Mutations in an antibody Fv against a YlxR domain-containing protein

The target is a YlxR domain-containing protein from Actinomycetes: MAETGHLHAVRQPPLHASRRTCVGCRRRDDRSALLRVVALVVEGSAAHAVAVVPDTRERLPGRGAWLHPTADCLAEADRRRAFGRALRVNAALDLSRLREWIEQQ

We start from this Fv, with each chain numbered sequentially: VH: QVQLQQSGPRLVRPSQTLSLTCAISGDSVKKKRIYWSWIRQSPSRGLEWLGRTHYKKKWHNDYAVSVKSRITVNPDTSRNQFTLQLNSVTPEDTALYYCARADLLVYDGIFEYWGQGTLVTVSS VL: QSALTQPASVSGSPGQSITISCTGTSSDVGLIALVTWYQQHPDKAPKVLLYYASVRESGVSSRFSGSKSGNTASLTISGLQAEDQADYHCSSSYSTKSIVFGGGTKLTVL

This is the structural model for those sequences.
Amino acid sequence: MAETGHLHAVRQPPLHASRRTCVGCRRRDDRSALLRVVALVVEGSAAHAVAVVPDTRERLPGRGAWLHPTADCLAEADRRRAFGRALRVNAALDLSRLREWIEQQ
Amino acid sequence: QVQLQQSGPRLVRPSQTLSLTCAISGDSVKKKRIYWSWIRQSPSRGLEWLGRTHYKKKWHNDYAVSVKSRITVNPDTSRNQFTLQLNSVTPEDTALYYCARADLLVYDGIFEYWGQGTLVTVSS
Amino acid sequence: QSALTQPASVSGSPGQSITISCTGTSSDVGLIALVTWYQQHPDKAPKVLLYYASVRESGVSSRFSGSKSGNTASLTISGLQAEDQADYHCSSSYSTKSIVFGGGTKLTVL
């Protein structure tokens, strides 16, 4: 069931208002309440070839996913392996930088 | 609009403590999602990140392993500044010292604002 | 010692394109994808040019571009101008709580 509900246009719906679905909790929210994340290919011999990083200025190229910047939504997205599906990545994902960023918020 | 103004002695003797101050205008040292850092530069070692402080519910510090036993970075909210203390200095600590601000809004490795630099010589 | 290796110097003539490399070791996960490039003129503090290897900071000329391949990030300056003569540094977050800089590259405009 969609959680977007009906919006009452009080005078004006936001122009170009964008809502996105959090990959953790699966609820829709305003784009401004969500963090865009992208996959970056990281070269090297480590166990992870792809890092998921915050894109706070929304200027990184490539496919993005959206996440409430909270520990709970990160943990849920990780548990469901939602980042790989949303970002179209079939590789082990390094979430350590995203996790640290969220912890610093 | 944000400006970082450094102050402190330019000559320090070996074994003493190097102390530098970075005064902030146009921003608050307690501002969330901001890292306040010290970085030094020498011809032989290039740019070297030393450490940082930031506020999230309380003050937190991170220090480079190379100086971790000797360094302290202290915020001062009443004067809107932060300081570097580096204990037990040797001539290898001679460098141009910078304070810098990194905005966690764009991942923490980006220093957009820098102080003017203070050349500190450690010598007898 | 730096985990990021840069050439000590590079030179070029006005109007040419030059490239400065920043190479991580094969053991440094994530290092190259998260590279920040700085320009530093004599007696001045460094200024951000690019971050995440290729994203240009606001107000930076489009003559500056970045790329990455394998363990190497590259800064390219096209249409070289005299004012581009400076030191160039790459940096990255070596771990979640530390930052590493390359050794720096002196660019001479001939």

All structures and binding effects here are inferred by computation, not observed in experiments.

We begin with light L34E + T96H, which is predicted to be strongly deleterious. In the starting design, our first reference, light Leu34 rests against target Arg97, and light Thr96 hydrogen-bonds to target Glu100. The variant cannot be placed reliably, so its contacts are unknown and neither mutation can be singled out.

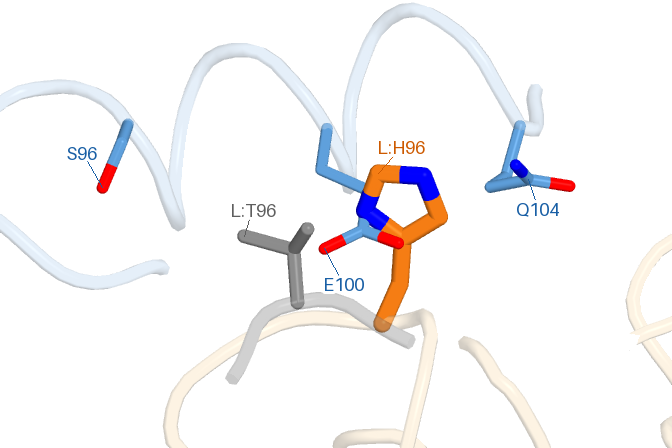
Light T96H overlaid on the earlier pose near target Glu100, with the old side chain gray, the new one orange and target residues blue. In every panel, a dashed line is a polar contact in that particular model; a bond that most other predictions lack is treated as absent in the text.

Next, heavy Y107K + light D28M is expected to hurt badly. Heavy Tyr107 only grazes target Arg97, as light Asp28 does target Glu43. A lysine near that arginine might be repelled, but without a dependable pose this is a guess.

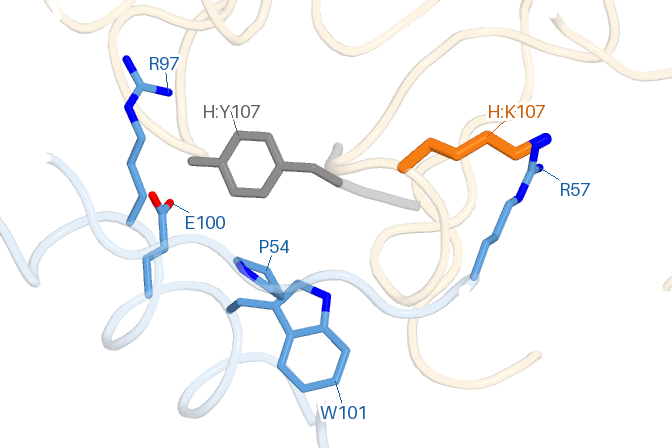
Heavy Y107K overlaid on the earlier pose, near target Arg57, Arg97 and Trp101.

Round three, light Y94P + T96S, is predicted to be beneficial and becomes the reference. The proline gives up the tyrosine's faint contact with target Arg97, while the serine keeps the hydrogen bond to Glu100. The pose shifts: light Val29 and Lys68 meet target Val42, and light Gly70 pairs backbones with target Glu43. Proline may help by constraining its loop, though this round cannot separate the mutations.

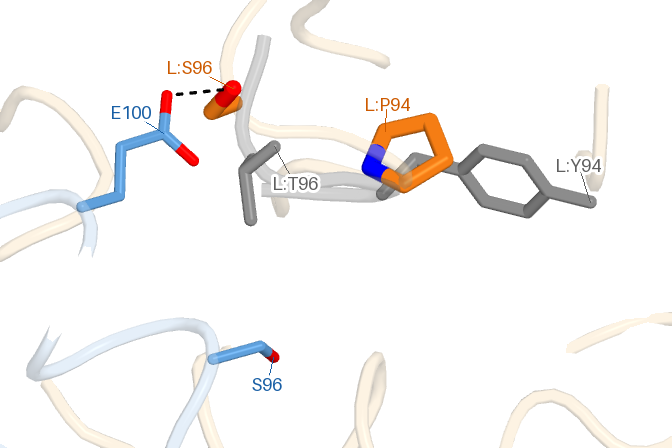
Light Y94P + T96S, with target Ser96 and Glu100.

With heavy L105I + light Y51F, the prediction is deleterious. Heavy Leu105 had bonded through its backbone to target Thr56, and light Tyr51 had brushed target Arg57 and Arg59. Both mutations look conservative, yet no trustworthy pose emerges to explain the loss.

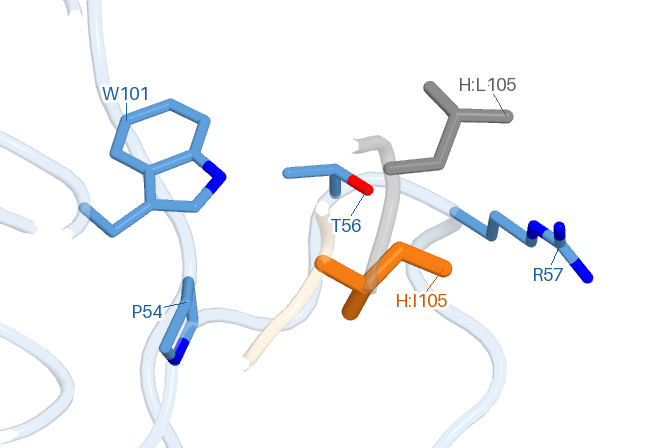
Heavy L105I beside target Thr56 and Trp101.

Heavy R33G + light G30L is expected to help, and we carry both forward. Light Leu30 lies against target Ala51 and Arg97, plausibly covering surface that glycine left open. Heavy Arg33's hydrogen bond to target Gln105 disappears, but heavy Lys32 now bonds to that residue's backbone, and the backbone of light Arg56 bonds to target Arg59. The credit belongs to the pair.

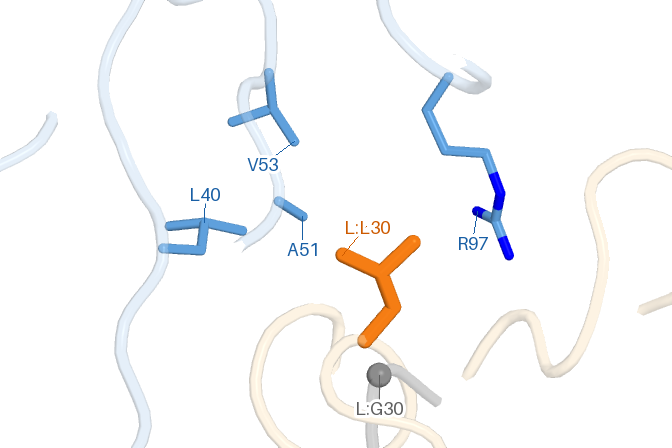
Light G30L among target Leu40, Ala51, Val53 and Arg97.

In round six, light V29I is expected to hurt. The larger side chain trades target Ala47 for Val42, Ala49 and Val50. Elsewhere, heavy Lys32 releases target Gln105, and heavy Lys56 moves from target Glu103 toward Gln104 and Gln105. Extra bulk may disturb how the whole Fv sits.

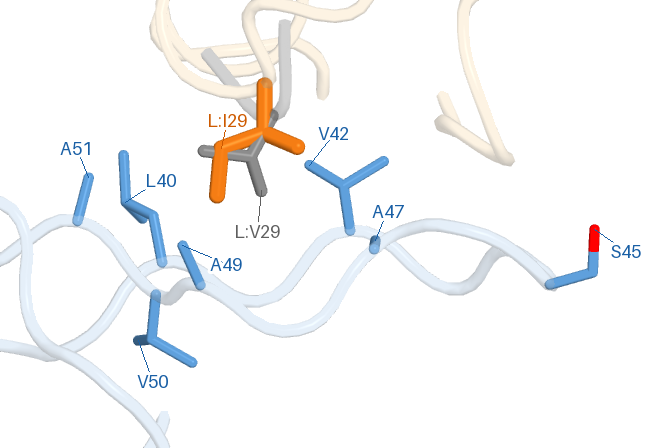
Light V29I near target Val42, Ala47, Ala49 and Val50.

Heavy L104D is predicted to be strongly deleterious. The leucine lies against target Trp101 and Gln104, with a backbone hydrogen bond to the tryptophan, whereas aspartate merely skims Thr56. Several other nonpolar contacts vanish, although heavy Asp103 gains a salt bridge to target Arg57. A charged group probably makes a poor partner for this aromatic surface.

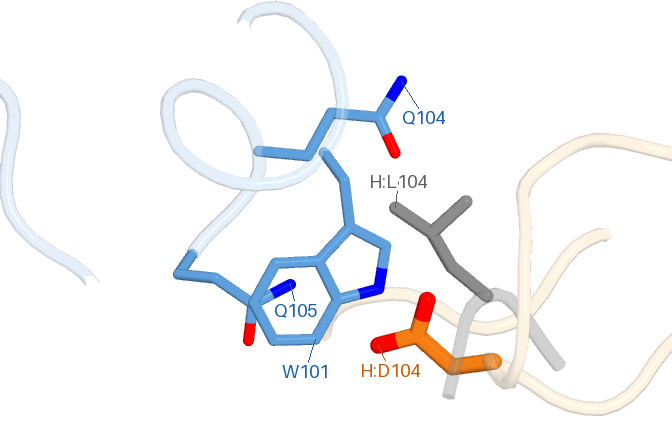
Heavy L104D with target Trp101, Gln104 and Gln105.

Light S96T, restoring the starting residue, is expected to help greatly and gives us a new reference. Serine's hydrogen bond to target Glu100 gives way to close contact with Arg97 and Glu100. Light Leu30 also reaches target Val50, and light Ile32 reaches target Val42. Threonine's extra methyl group seems to improve the fit.

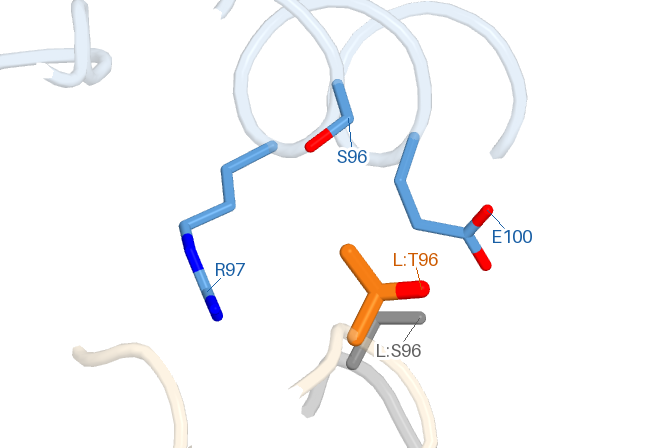
Light S96T beside target Ser96, Arg97 and Glu100.

Another reversion, light P94Y, is predicted to be highly deleterious. Proline hardly reaches target Arg97, tyrosine makes no lasting contact, and light Leu30 loses target Val50. This isolates the proline's value, which probably lies in loop shape, and suggests that it drove the gain in round three.

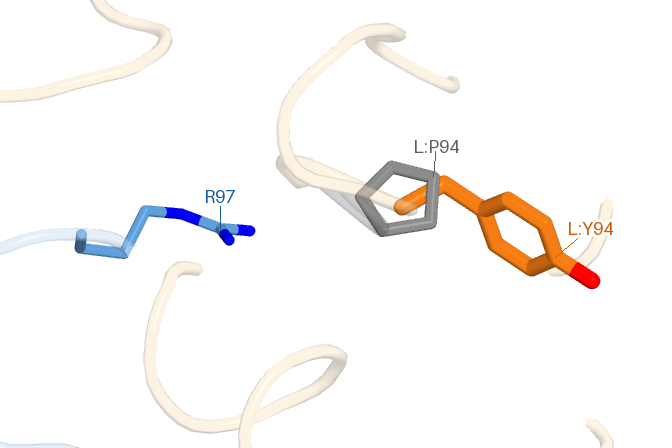
Light P94Y near target Arg97.

Round ten, heavy K56Q + light S93D, is expected to hurt substantially. The glutamine keeps lysine's contacts with target Glu103 and Gln104. The aspartate keeps a backbone hydrogen bond to target Arg97 and even adds a salt bridge. These local contacts do not explain the drop, though light Leu30 and Ile32 lose their hold on target Val50 and Val42.

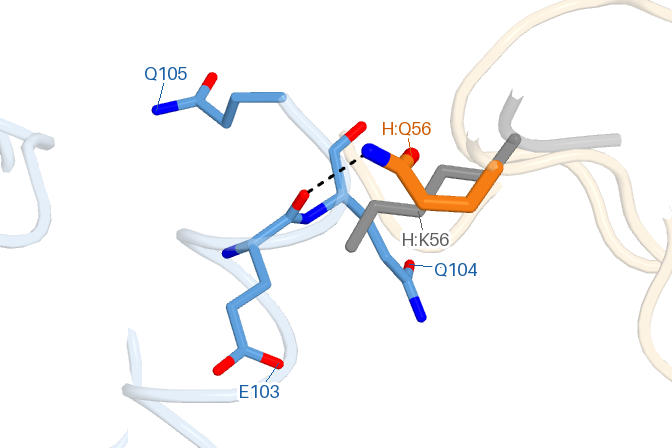
Heavy K56Q with target Glu103, Gln104 and Gln105.

For heavy H54G, the prediction is strongly deleterious. Histidine only brushes target Gln104, and glycine has no stable contact. Yet contacts with target Gln105, Val50 and Val42 are lost elsewhere, so the ring may support the surrounding structure, or glycine may make it too flexible.

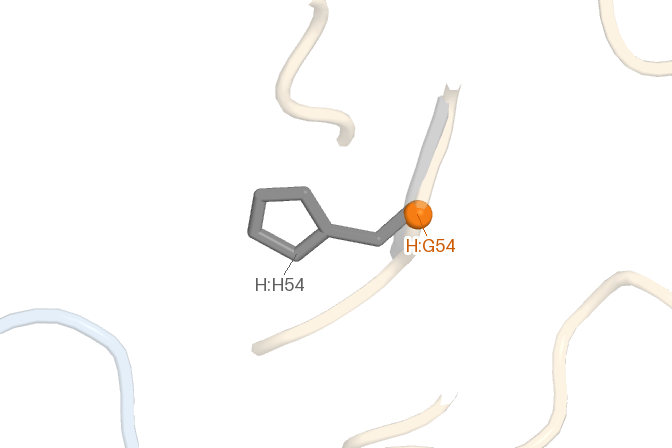
Heavy H54G, with the old binder overlaid on the new pose and no target residue near enough to draw.

At the same position, heavy H54Y is predicted to be neutral, and the reference keeps histidine. Tyrosine touches target Gln104 just as lightly, while heavy Lys56 gains contact with target Glu103. Taken with glycine, this suggests that either ring can supply the needed support.

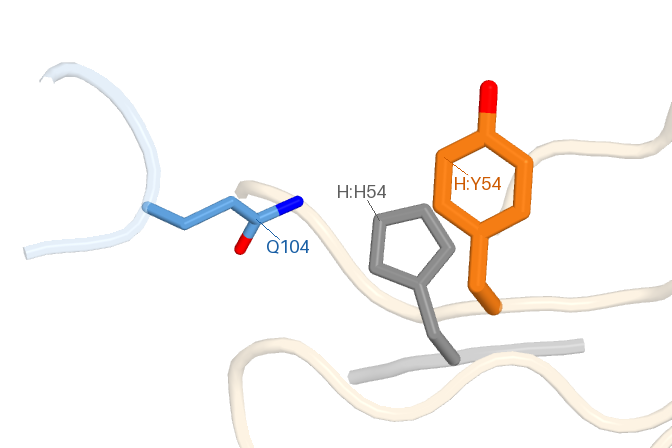
Heavy H54Y near target Gln104.

Heavy L105N is expected to make little difference, so leucine stays. Asparagine keeps the backbone hydrogen bond to target Thr56 and leans on that residue instead of Trp101, which loses its bonds to the backbone of heavy 104 and 105. The link to Thr56 may matter more here than a nonpolar side chain.

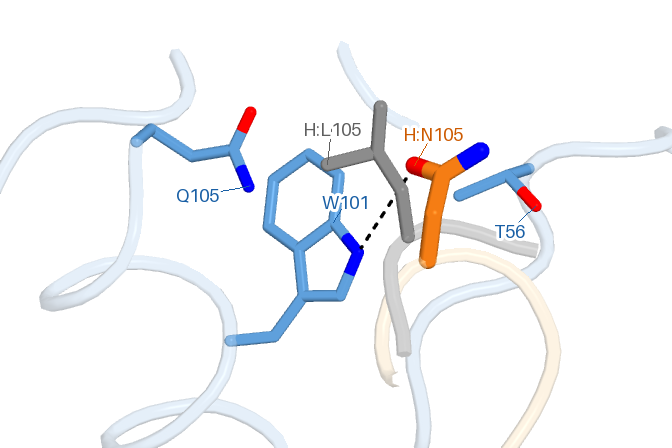
Heavy L105N with target Thr56 and Trp101.

Round fourteen, light L30R, is predicted to be beneficial and becomes the reference. Leucine touched target Val50 and Ala51. Arginine runs along Ala49 and Ala51 and forms a salt bridge with target Asp94, so its long stem and charged tip appear to suit a nonpolar patch with an acidic edge. A few contacts lapse elsewhere, but heavy Tyr35 gains a hydrogen bond to target Glu100, and heavy Lys56 a salt bridge to target Glu103.

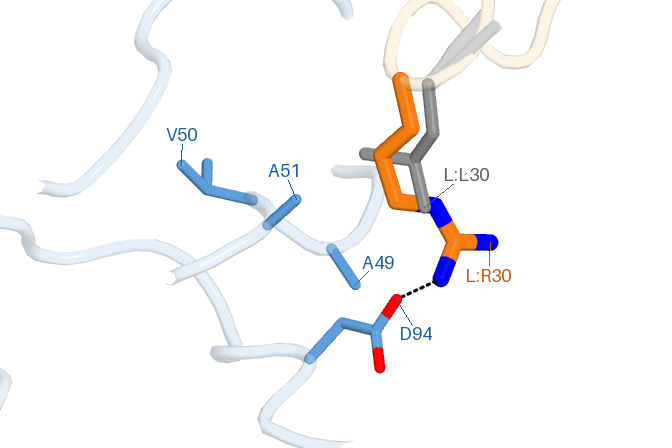
Light L30R beside target Ala49, Val50, Ala51 and Asp94.

Light R56Y + S93Y is expected to hurt severely. Light position 56 loses its backbone hydrogen bond to target Arg59, while position 93 retains its own to target Arg97. Heavy Leu105 also loses its bond to target Thr56. Those broken bonds may account for the result, but we cannot say which tyrosine is responsible.

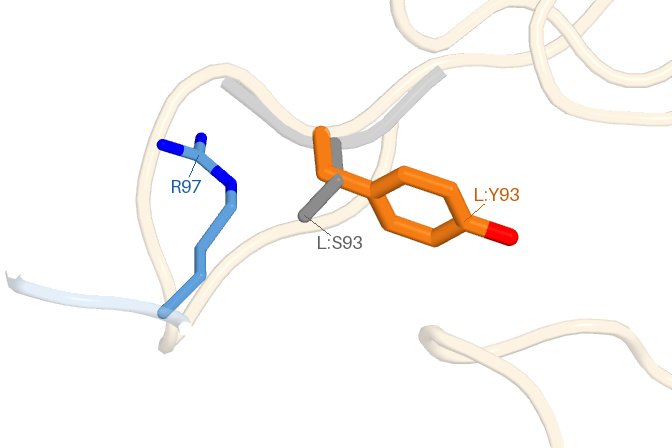
Light S93Y near target Arg97.

Light R30S + S54R is predicted to be neutral, leaving the reference unchanged. Serine gives up the salt bridge to target Asp94 and makes only glancing contacts, while light position 54 remains at the fringe of target Pro61. Light Val29 loses target Val42 and Ser45, but light Asp28 pairs backbones with target His48 and Ala49, which may compensate.

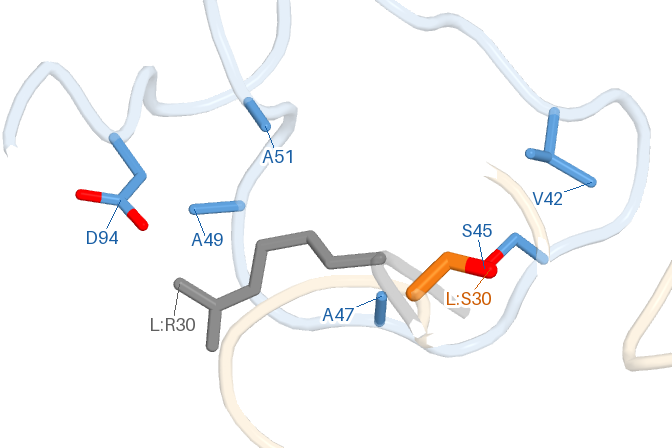
Light R30S near target Val42, Ser45, Ala49 and Asp94.

The best design overall is therefore that of round fourteen, predicted to be far better than the start and carrying heavy R33G + light G30R + light Y94P: VH: QVQLQQSGPRLVRPSQTLSLTCAISGDSVKKKGIYWSWIRQSPSRGLEWLGRTHYKKKWHNDYAVSVKSRITVNPDTSRNQFTLQLNSVTPEDTALYYCARADLLVYDGIFEYWGQGTLVTVSS VL: QSALTQPASVSGSPGQSITISCTGTSSDVRLIALVTWYQQHPDKAPKVLLYYASVRESGVSSRFSGSKSGNTASLTISGLQAEDQADYHCSSSPSTKSIVFGGGTKLTVL

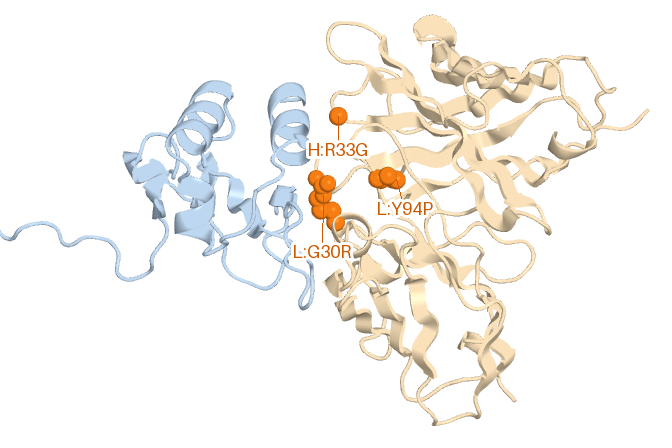
The final complex, with the target pale blue, the binder pale orange and side chains that differ from the start as orange spheres.

So what does this target want? On the heavy chain, the predictions favor a nonpolar Leu104 against target Trp101, a backbone hydrogen bond from position 105 to target Thr56, and a ring at position 54. Heavy Tyr35 and Lys56 supply polar partners for the target helix bearing Glu100, Glu103 and Gln104.

On the light chain, they favor proline at 94, threonine over serine at 96 beside target Arg97, and arginine at 30 reaching past target Ala51 to Asp94, although that salt bridge appears replaceable. Light Leu34 and Tyr52 cover the nonpolar surface around target Leu40, and light Glu57 pairs with target Arg57.

The predictions argue against aspartate at heavy 104, glycine at heavy 54, tyrosine at light 94 and the bulkier isoleucine at light 29. They also counsel against adding a salt bridge at the expense of nonpolar contacts across the rest of the interface.